Designing a minibinder for an Actinomycetes 2'-5' RNA ligase superfamily protein

Target sequence: MSAELAQAVGDDERPLVVTLALDDVSQQRLDGLRRAHFPADRNHLPAHVTLFHALPGRRVRSVRHLLADAAQEVGSFDVRVGEVMRLGRGTALRLASGELEALHARLLSRLRTELGDDALTAQDRHRLRPHVTVQNKVDPARARALAERLEVEVSPWTARAAALELWRYDGGPWSPVETLHLPSP

Starting binder: DMIEEIIEMAEELIKILKKMNDEGVSDKERVVLAFKLIFTVDRLIDMIDEFNEEEERRKKKRKRRR

Modelled complex:
């Protein structure tokens, strides 16, 4: 009964999103930048670091298990944050970490094996360019002005990766599914 | 090369559309493909915006050197 019921519960087709959560201080800093610069009428989300954008929604149990296993295996790690990334019609701050690259590659490999290549979008199969978007959907001149200011005003810093977060896409906002903490050494 | 990456994403877009047009696609499969289509289009637009910004920066860099 439980196995068949679990499969029926997993029929929700809304895509899954996986993000990396940073330490609270870094998260609050990035949230502040996003609130200040992302157009308010379009800003439905806190600052976030997306690892996978659109995983198949009916596979939530498999995705959750893979994330939980990876979180325990890897644990928390340092991430360099703050290099400005120009999006053309927006601005982001880049993340840099060998551990993050390794975590993403490990997850991608396991997701491909478990879900099949056709279940992943092209974006989710490509190498990660990890970042936090603080502004998007503005004209290019406004985006360039913010990028120039942030290059002067933001000194890069070291953040701590604290968790993997699993969400469902709800047409703009995301609904929380689970937080999978990265244990401290 | 940024243009090569854009071409790859455009090819994915075409593949998704061809799958959606297939007579054998169920309603559930069509919903999944529709989400993939939306995300692929959004990503492609972002990639074009990034390319245009990079081209503008290259032009300004050359002008300042001369």
């Amino acid at each position: 009964m439980s196995a068949e019921l679990a499969q029926a519960v997993g029929d929700d087709e809304r895509p899954l999103v996986v993000t990396l959560a940073l330490d609270d201080v870094s998260q609050q800093r990035l949230d502040g930048l996003r609130r200040a610069h992302f157009p308010a009428d379009r800003n439905h989300l806190p600052a976030h670091v997306t690892l996978f954008h659109a995983l198949p929604g009916r596979r939530v149990r498999s995705v959750r298990h893979l994330l939980a296993d990876a979180a325990q295996e890897v644990g928390s790690f340092d991430v360099r944050v703050g290099e400005v990334m120009r999006l053309g019609r927006g601005t982001a701050l880049r993340l840099a970490s060998g551990e993050l690259e390794a975590l993403h590659a490990r997850l991608l490999s396991r997701l491909r094996t478990e879900l099949g290549d056709d279940a992943l979008t092209a974006q989710d199969r490509h190498r990660l360019r990890p970042h936090v978007t603080v502004q998007n959907k503005v004209d290019p001149a406004r985006a360039r002005a913010l990028a120039e200011r942030l290059e002067v005003e933001v000194s890069p810093w070291t953040a701590r990766a604290a968790a993997l977060e699993l969400w469902r896409y709800d047409g703009g906002p995301w609904s929380p599914v689970e937080t999978l903490h990265l244990p401290s050494p | 090369d940024m243009i090569e990456e854009i071409i790859e994403m455009a090819e994915e877009l075409i593949k998704i559309l061809k799958k959606m047009n297939d007579e054998g696609v169920s309603d559930k499969e069509r919903v999944v493909l529709a989400f993939k289509l939306i995300f692929t289009v959004d990503r492609l637009i972002d990639m074009i915006d990034e390319f245009n910004e990079e081209e503008e920066r290259r032009k300004k860099k050359r002008k300042r050197r001369r």

All structures and effects described here come from computation, and none was measured by experiment.

1. Does the E53D+R57F mutant lose affinity for the target? Prediction: yes, a great deal. In the parent, here the starting binder, Glu53 on helix 2 forms salt bridges with the target's Arg86 and Arg144, while Arg57 rests against that same Arg86. Aspartate may be too short to keep the bridges, but the mutant has no reliable pose, and neither edit can be blamed alone.

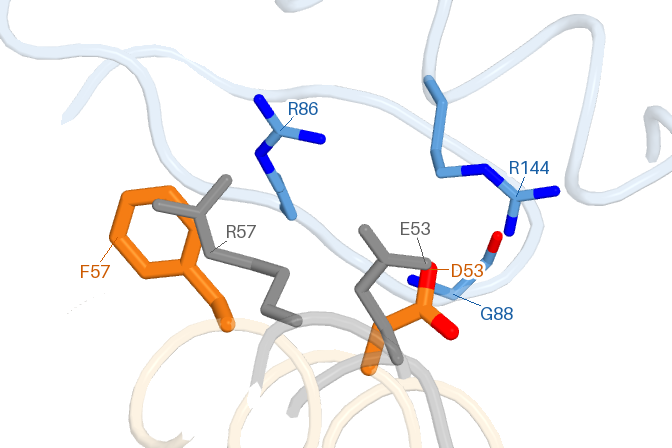
E53D+R57F near the target's Arg86, Gly88 and Arg144, with old side chains gray, new ones orange and target residues blue. Dashes in these pictures mark polar contacts in a single prediction; the text goes by what most predictions agree on, which may be fewer bonds.

2. I'm curious: does R57K hold the target more firmly than the parent does? Prediction: no, less firmly. The binder's Arg57 packs against the target's Arg86 despite their like charges. Lysine keeps the positive charge and may pack less well, though its placement is too uncertain to tell.

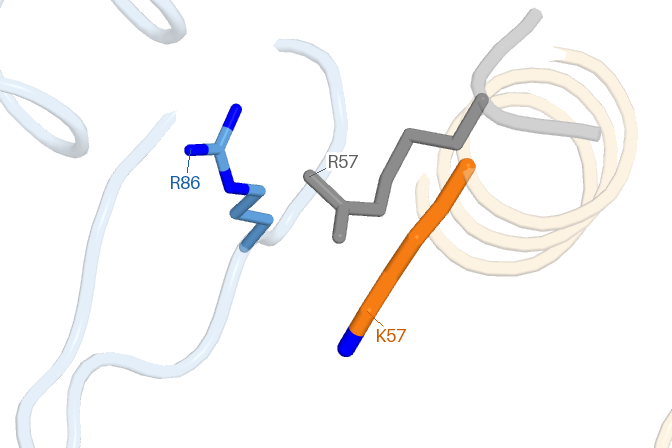
R57K beside the target's Arg86.

3. Does E8R+F35Y leave binding unchanged? Prediction: no, binding drops sharply. The parent's Glu8, on helix 1, only grazes the target's His126, while its Phe35, on helix 2, lies against the target's Pro15 and Tyr169. One edit reverses a charge and the other adds a hydroxyl, but without a dependable pose the cause stays open.

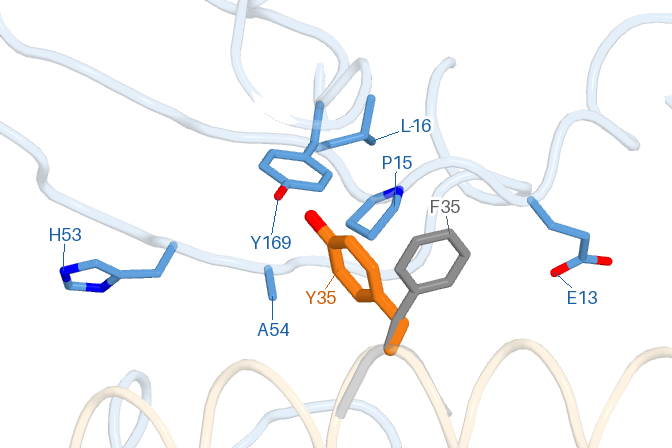
F35Y laid onto the parent's pose, with the target's Pro15, Ala54 and Tyr169.

4. Verdict on K28S? Prediction: beneficial. Lys28, on binder helix 2, merely brushes the target's Glu13 and Arg58, whereas serine hydrogen-bonds to Glu13. A short polar side chain probably makes a better-defined contact here than a long, flexible one. This mutant becomes the parent.

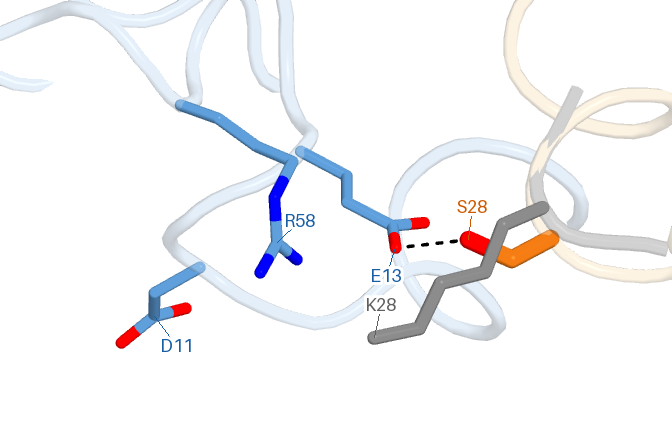
K28S near the target's Asp11, Glu13 and Arg58.

5. What does F39M+D49Y do to affinity? Prediction: it raises it. On binder helix 2, Met39 keeps phenylalanine's contacts with the target's Ala54 and Tyr169 but loses Pro15. Tyr49 extends aspartate's contact with the target's Arg89 to Gly88 and Pro140, as suits a broad ring lying against a loop. The binder's Asp46 also gains a salt bridge to the target's Arg89, while its Glu12 loses one to Arg125. Both edits are carried forward, with the credit undivided.

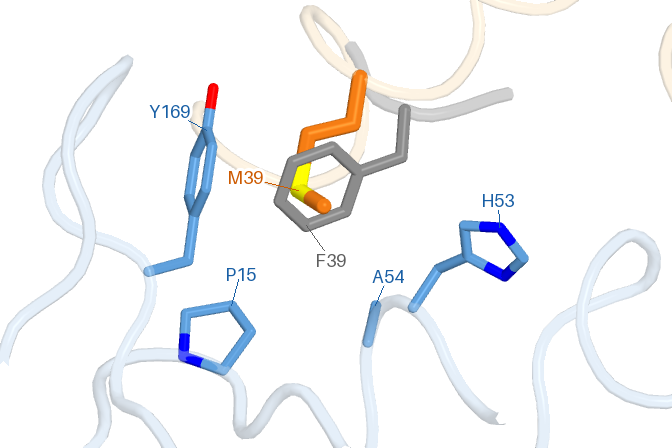
F39M among the target's Pro15, His53, Ala54 and Tyr169.

6. Does the E5D+D42F mutant lose affinity? Prediction: yes, heavily. The parent's Glu5, on helix 1, touches the target's His126, and its Asp42, on helix 2, pairs with the target's Lys137. Phenylalanine cannot form that salt bridge, a plausible cost, but the edits come together and yield no trustworthy pose.

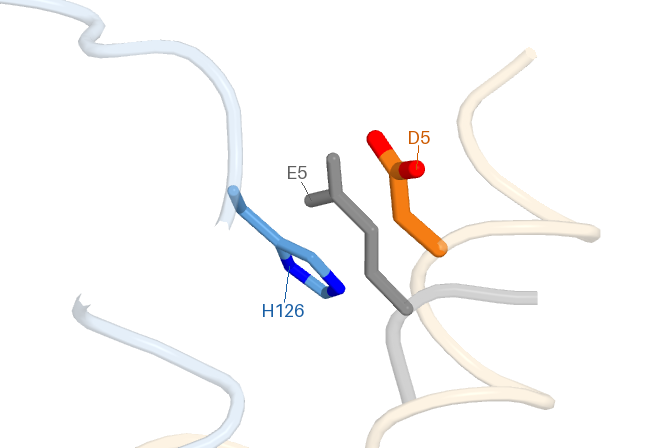
E5D beside the target's His126.

7. I wonder, does D42L bind more firmly than the parent? Prediction: no, far less firmly. The binder's Leu42 gives up the salt bridge to the target's Lys137 and finds no lasting contact in return. Packing on the target's Glu13, Ala54 and His126 slips too. This single edit suggests that the negative charge at position 42 matters.

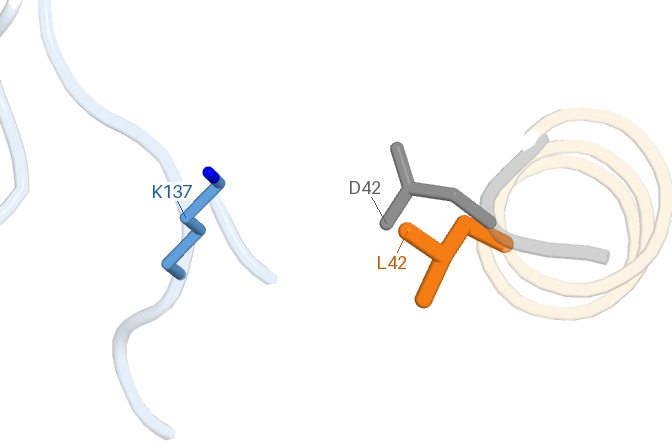
D42L beside the target's Lys137.

8. Does Y49L leave binding unchanged? Prediction: no, it falls steeply. The binder's Leu49 still meets the target's Gly88 and Arg89 but misses Pro140. The binder also loses Asp46's salt bridge to the target's Lys137 and Glu50's backbone hydrogen bond to Leu87. The aromatic ring may help seat this whole stretch of helix.

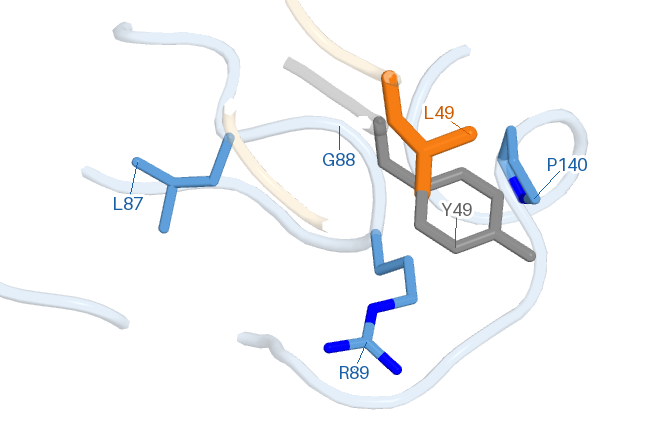
Y49L with the target's Leu87, Gly88, Arg89 and Pro140.

9. Verdict on M39F+E53N? Prediction: strongly detrimental. The binder's Met39, which lies on the target's Ala54 and Tyr169, reverts to phenylalanine. Asn53 lacks the charge that pairs Glu53 with the target's Arg86 and Arg144. Since the starting binder accommodates Phe39, suspicion falls on Asn53, but no reliable pose or single edit confirms it.

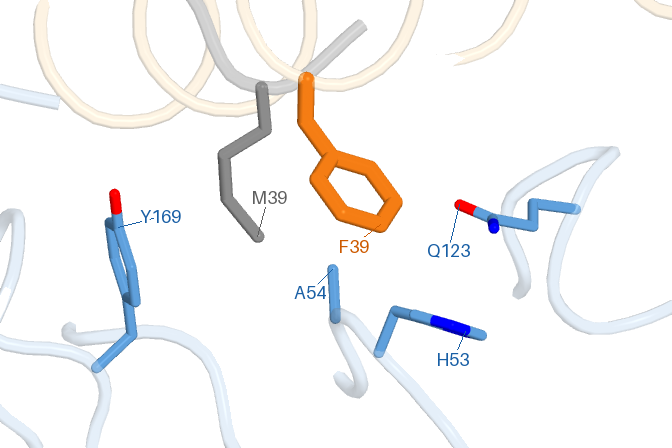
M39F among the target's His53, Ala54, Gln123 and Tyr169.

10. What does D46N do to affinity? Prediction: it lowers it. Asp46, on binder helix 2, forms salt bridges with the target's Arg89 and Lys137 and a hydrogen bond with Asn136. Asparagine manages only a hydrogen bond to Arg89. The two side chains are nearly the same shape, so the missing charge is the likely cause.

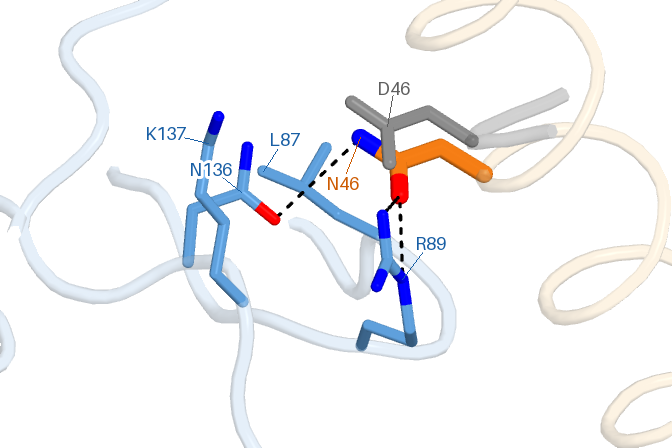
D46N with the target's Arg89, Asn136 and Lys137.

11. Does the M39I mutant lose affinity? Prediction: no, affinity is roughly preserved. The binder's Ile39 stays on the target's Tyr169 but leaves Ala54, and its Asp46 no longer bridges to the target's Lys137. The contacts do not explain why these losses cost so little. The parent keeps Met39.

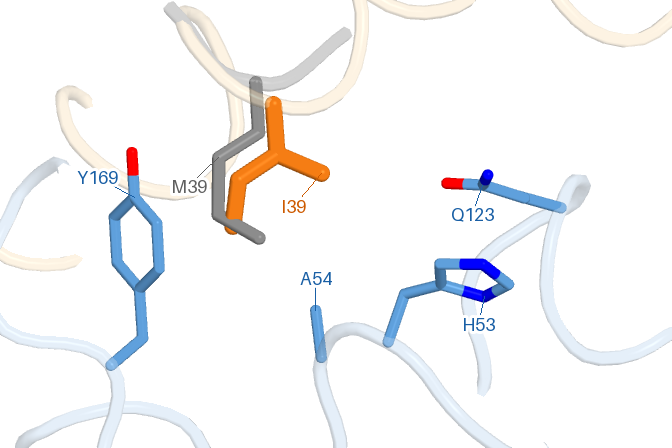
M39I among the target's His53, Ala54, Gln123 and Tyr169.

12. I'd welcome your view: does E29Q+D46N bind more firmly than the parent? Prediction: no, much less firmly. On binder helix 2, Glu29 has no stable contact and Gln29 just skims the target's Glu13. Asn46 again trades its salt bridges for a hydrogen bond to the target's Arg89. The drop exceeds that for D46N alone, and the faint contact at position 29 does not explain why.

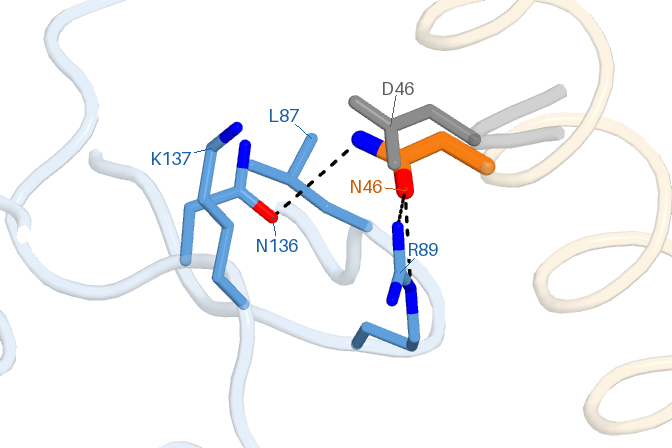
D46N with the target's Leu87, Arg89, Asn136 and Lys137.

13. Does Y49F+E50A leave binding unchanged? Prediction: no, it goes down. The binder's Phe49 keeps tyrosine's packing on the target's Gly88, Arg89 and Pro140. Its Ala50 still touches the target's Leu87 but loses glutamate's salt bridge to Arg129 and the backbone hydrogen bond to Leu87. That points toward E50A, though the edits are not separated.

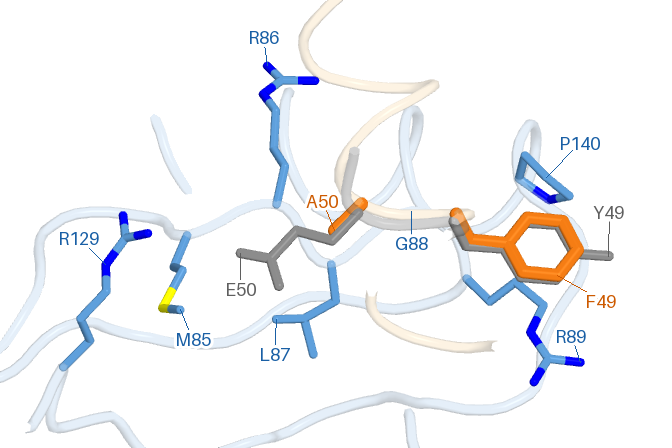
Y49F+E50A with the target's Leu87, Gly88, Arg89, Arg129 and Pro140.

14. Verdict on E5L+V32A? Prediction: beneficial. Where the binder's Glu5 packs on the target's His126, Leu5 also covers Ala122, while the neighboring Met9 loses its hold on both. On helix 2, Ala32 keeps valine's contact with the target's Glu13. Its smaller size may let the helix settle closer, since the binder's Phe35 now reaches the target's Arg14 and Asp170, and Met39 reaches Pro15. Either edit could be responsible, and both enter the parent.

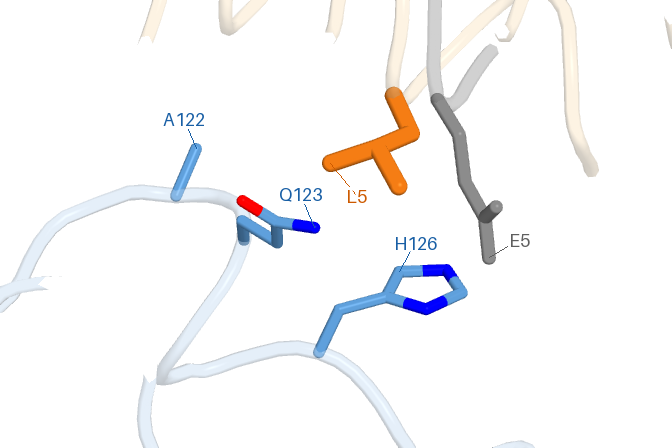
E5L near the target's Ala122, Gln123 and His126.

15. What does I38F+R57L do to affinity? Prediction: nothing meaningful. On binder helix 2, Ile38 scarcely meets the target's Tyr169, and Phe38 makes no persistent contact. Leu57 packs on the target's Arg86 as arginine does, without the like charge. Position 57 thus seems not to need a positive charge, although the edits could offset each other. The parent stays.

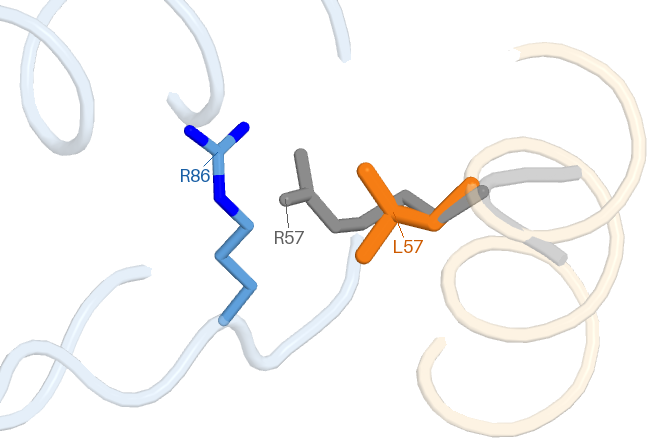
R57L beside the target's Arg86.

16. Does the F35Y+R43K mutant lose affinity? Prediction: no, it stays about level. The binder's Tyr35 matches phenylalanine's contacts with the target's Arg14, Pro15, Tyr169, Asp170 and Gly171. On the same helix, Lys43 keeps arginine's packing on the target's Gln123 and no longer sits close to Arg129. Tolerance of Tyr35 casts suspicion on E8R in mutant 3, though the parent differs. Neither edit is kept.

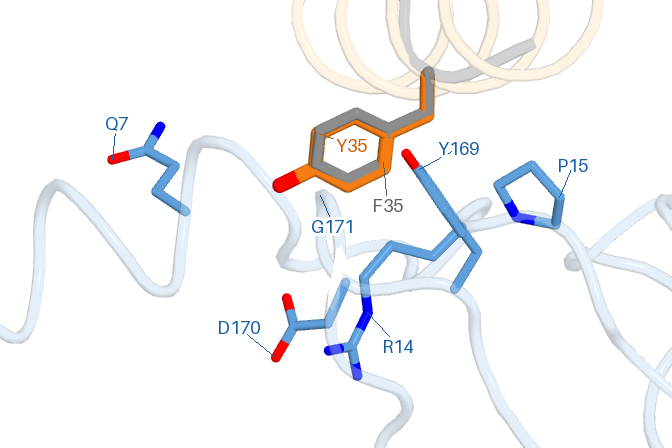
F35Y with the target's Arg14, Pro15, Tyr169, Asp170 and Gly171.

The best design is mutant 14, which carries E5L+K28S+V32A+F39M+D49Y. It has a confidently modelled interface and is predicted to bind far better than the starting binder.

Final binder: DMIELIIEMAEELIKILKKMNDEGVSDSERVALAFKLIMTVDRLIDMIYEFNEEEERRKKKRKRRR

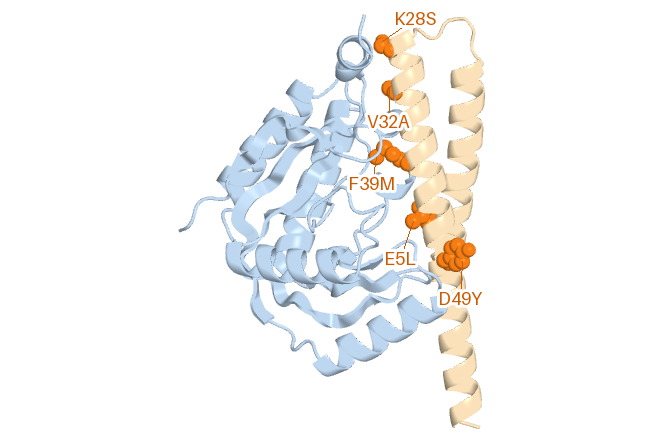
The whole final complex, with the target pale blue, the binder pale orange and side chains that differ from the start as orange spheres.

What does this target want from a binder? The predictions favor acidic side chains along helix 2, facing the target's basic residues: Asp42 for Lys137, Asp46 for Arg89 and Lys137, Glu50 for Arg129 and Glu53 for Arg144. Single edits support the first two, while the others rest on paired edits. Among these acids, binder position 49 does best with an aromatic ring against the target's Gly88 and Arg89.

Earlier on that helix, the models favor an aromatic residue at 35 and a hydrophobic one, such as methionine or isoleucine, at 39, both against the target's Tyr169. Serine at 28 supplies a hydrogen bond to the target's Glu13. Alanine at 32, beside that same residue, and leucine at 5, on the target's Ala122 and His126, are favored as a pair. The predictions argue against neutralizing the interface acids, and against leucine at binder position 49 or lysine at 57.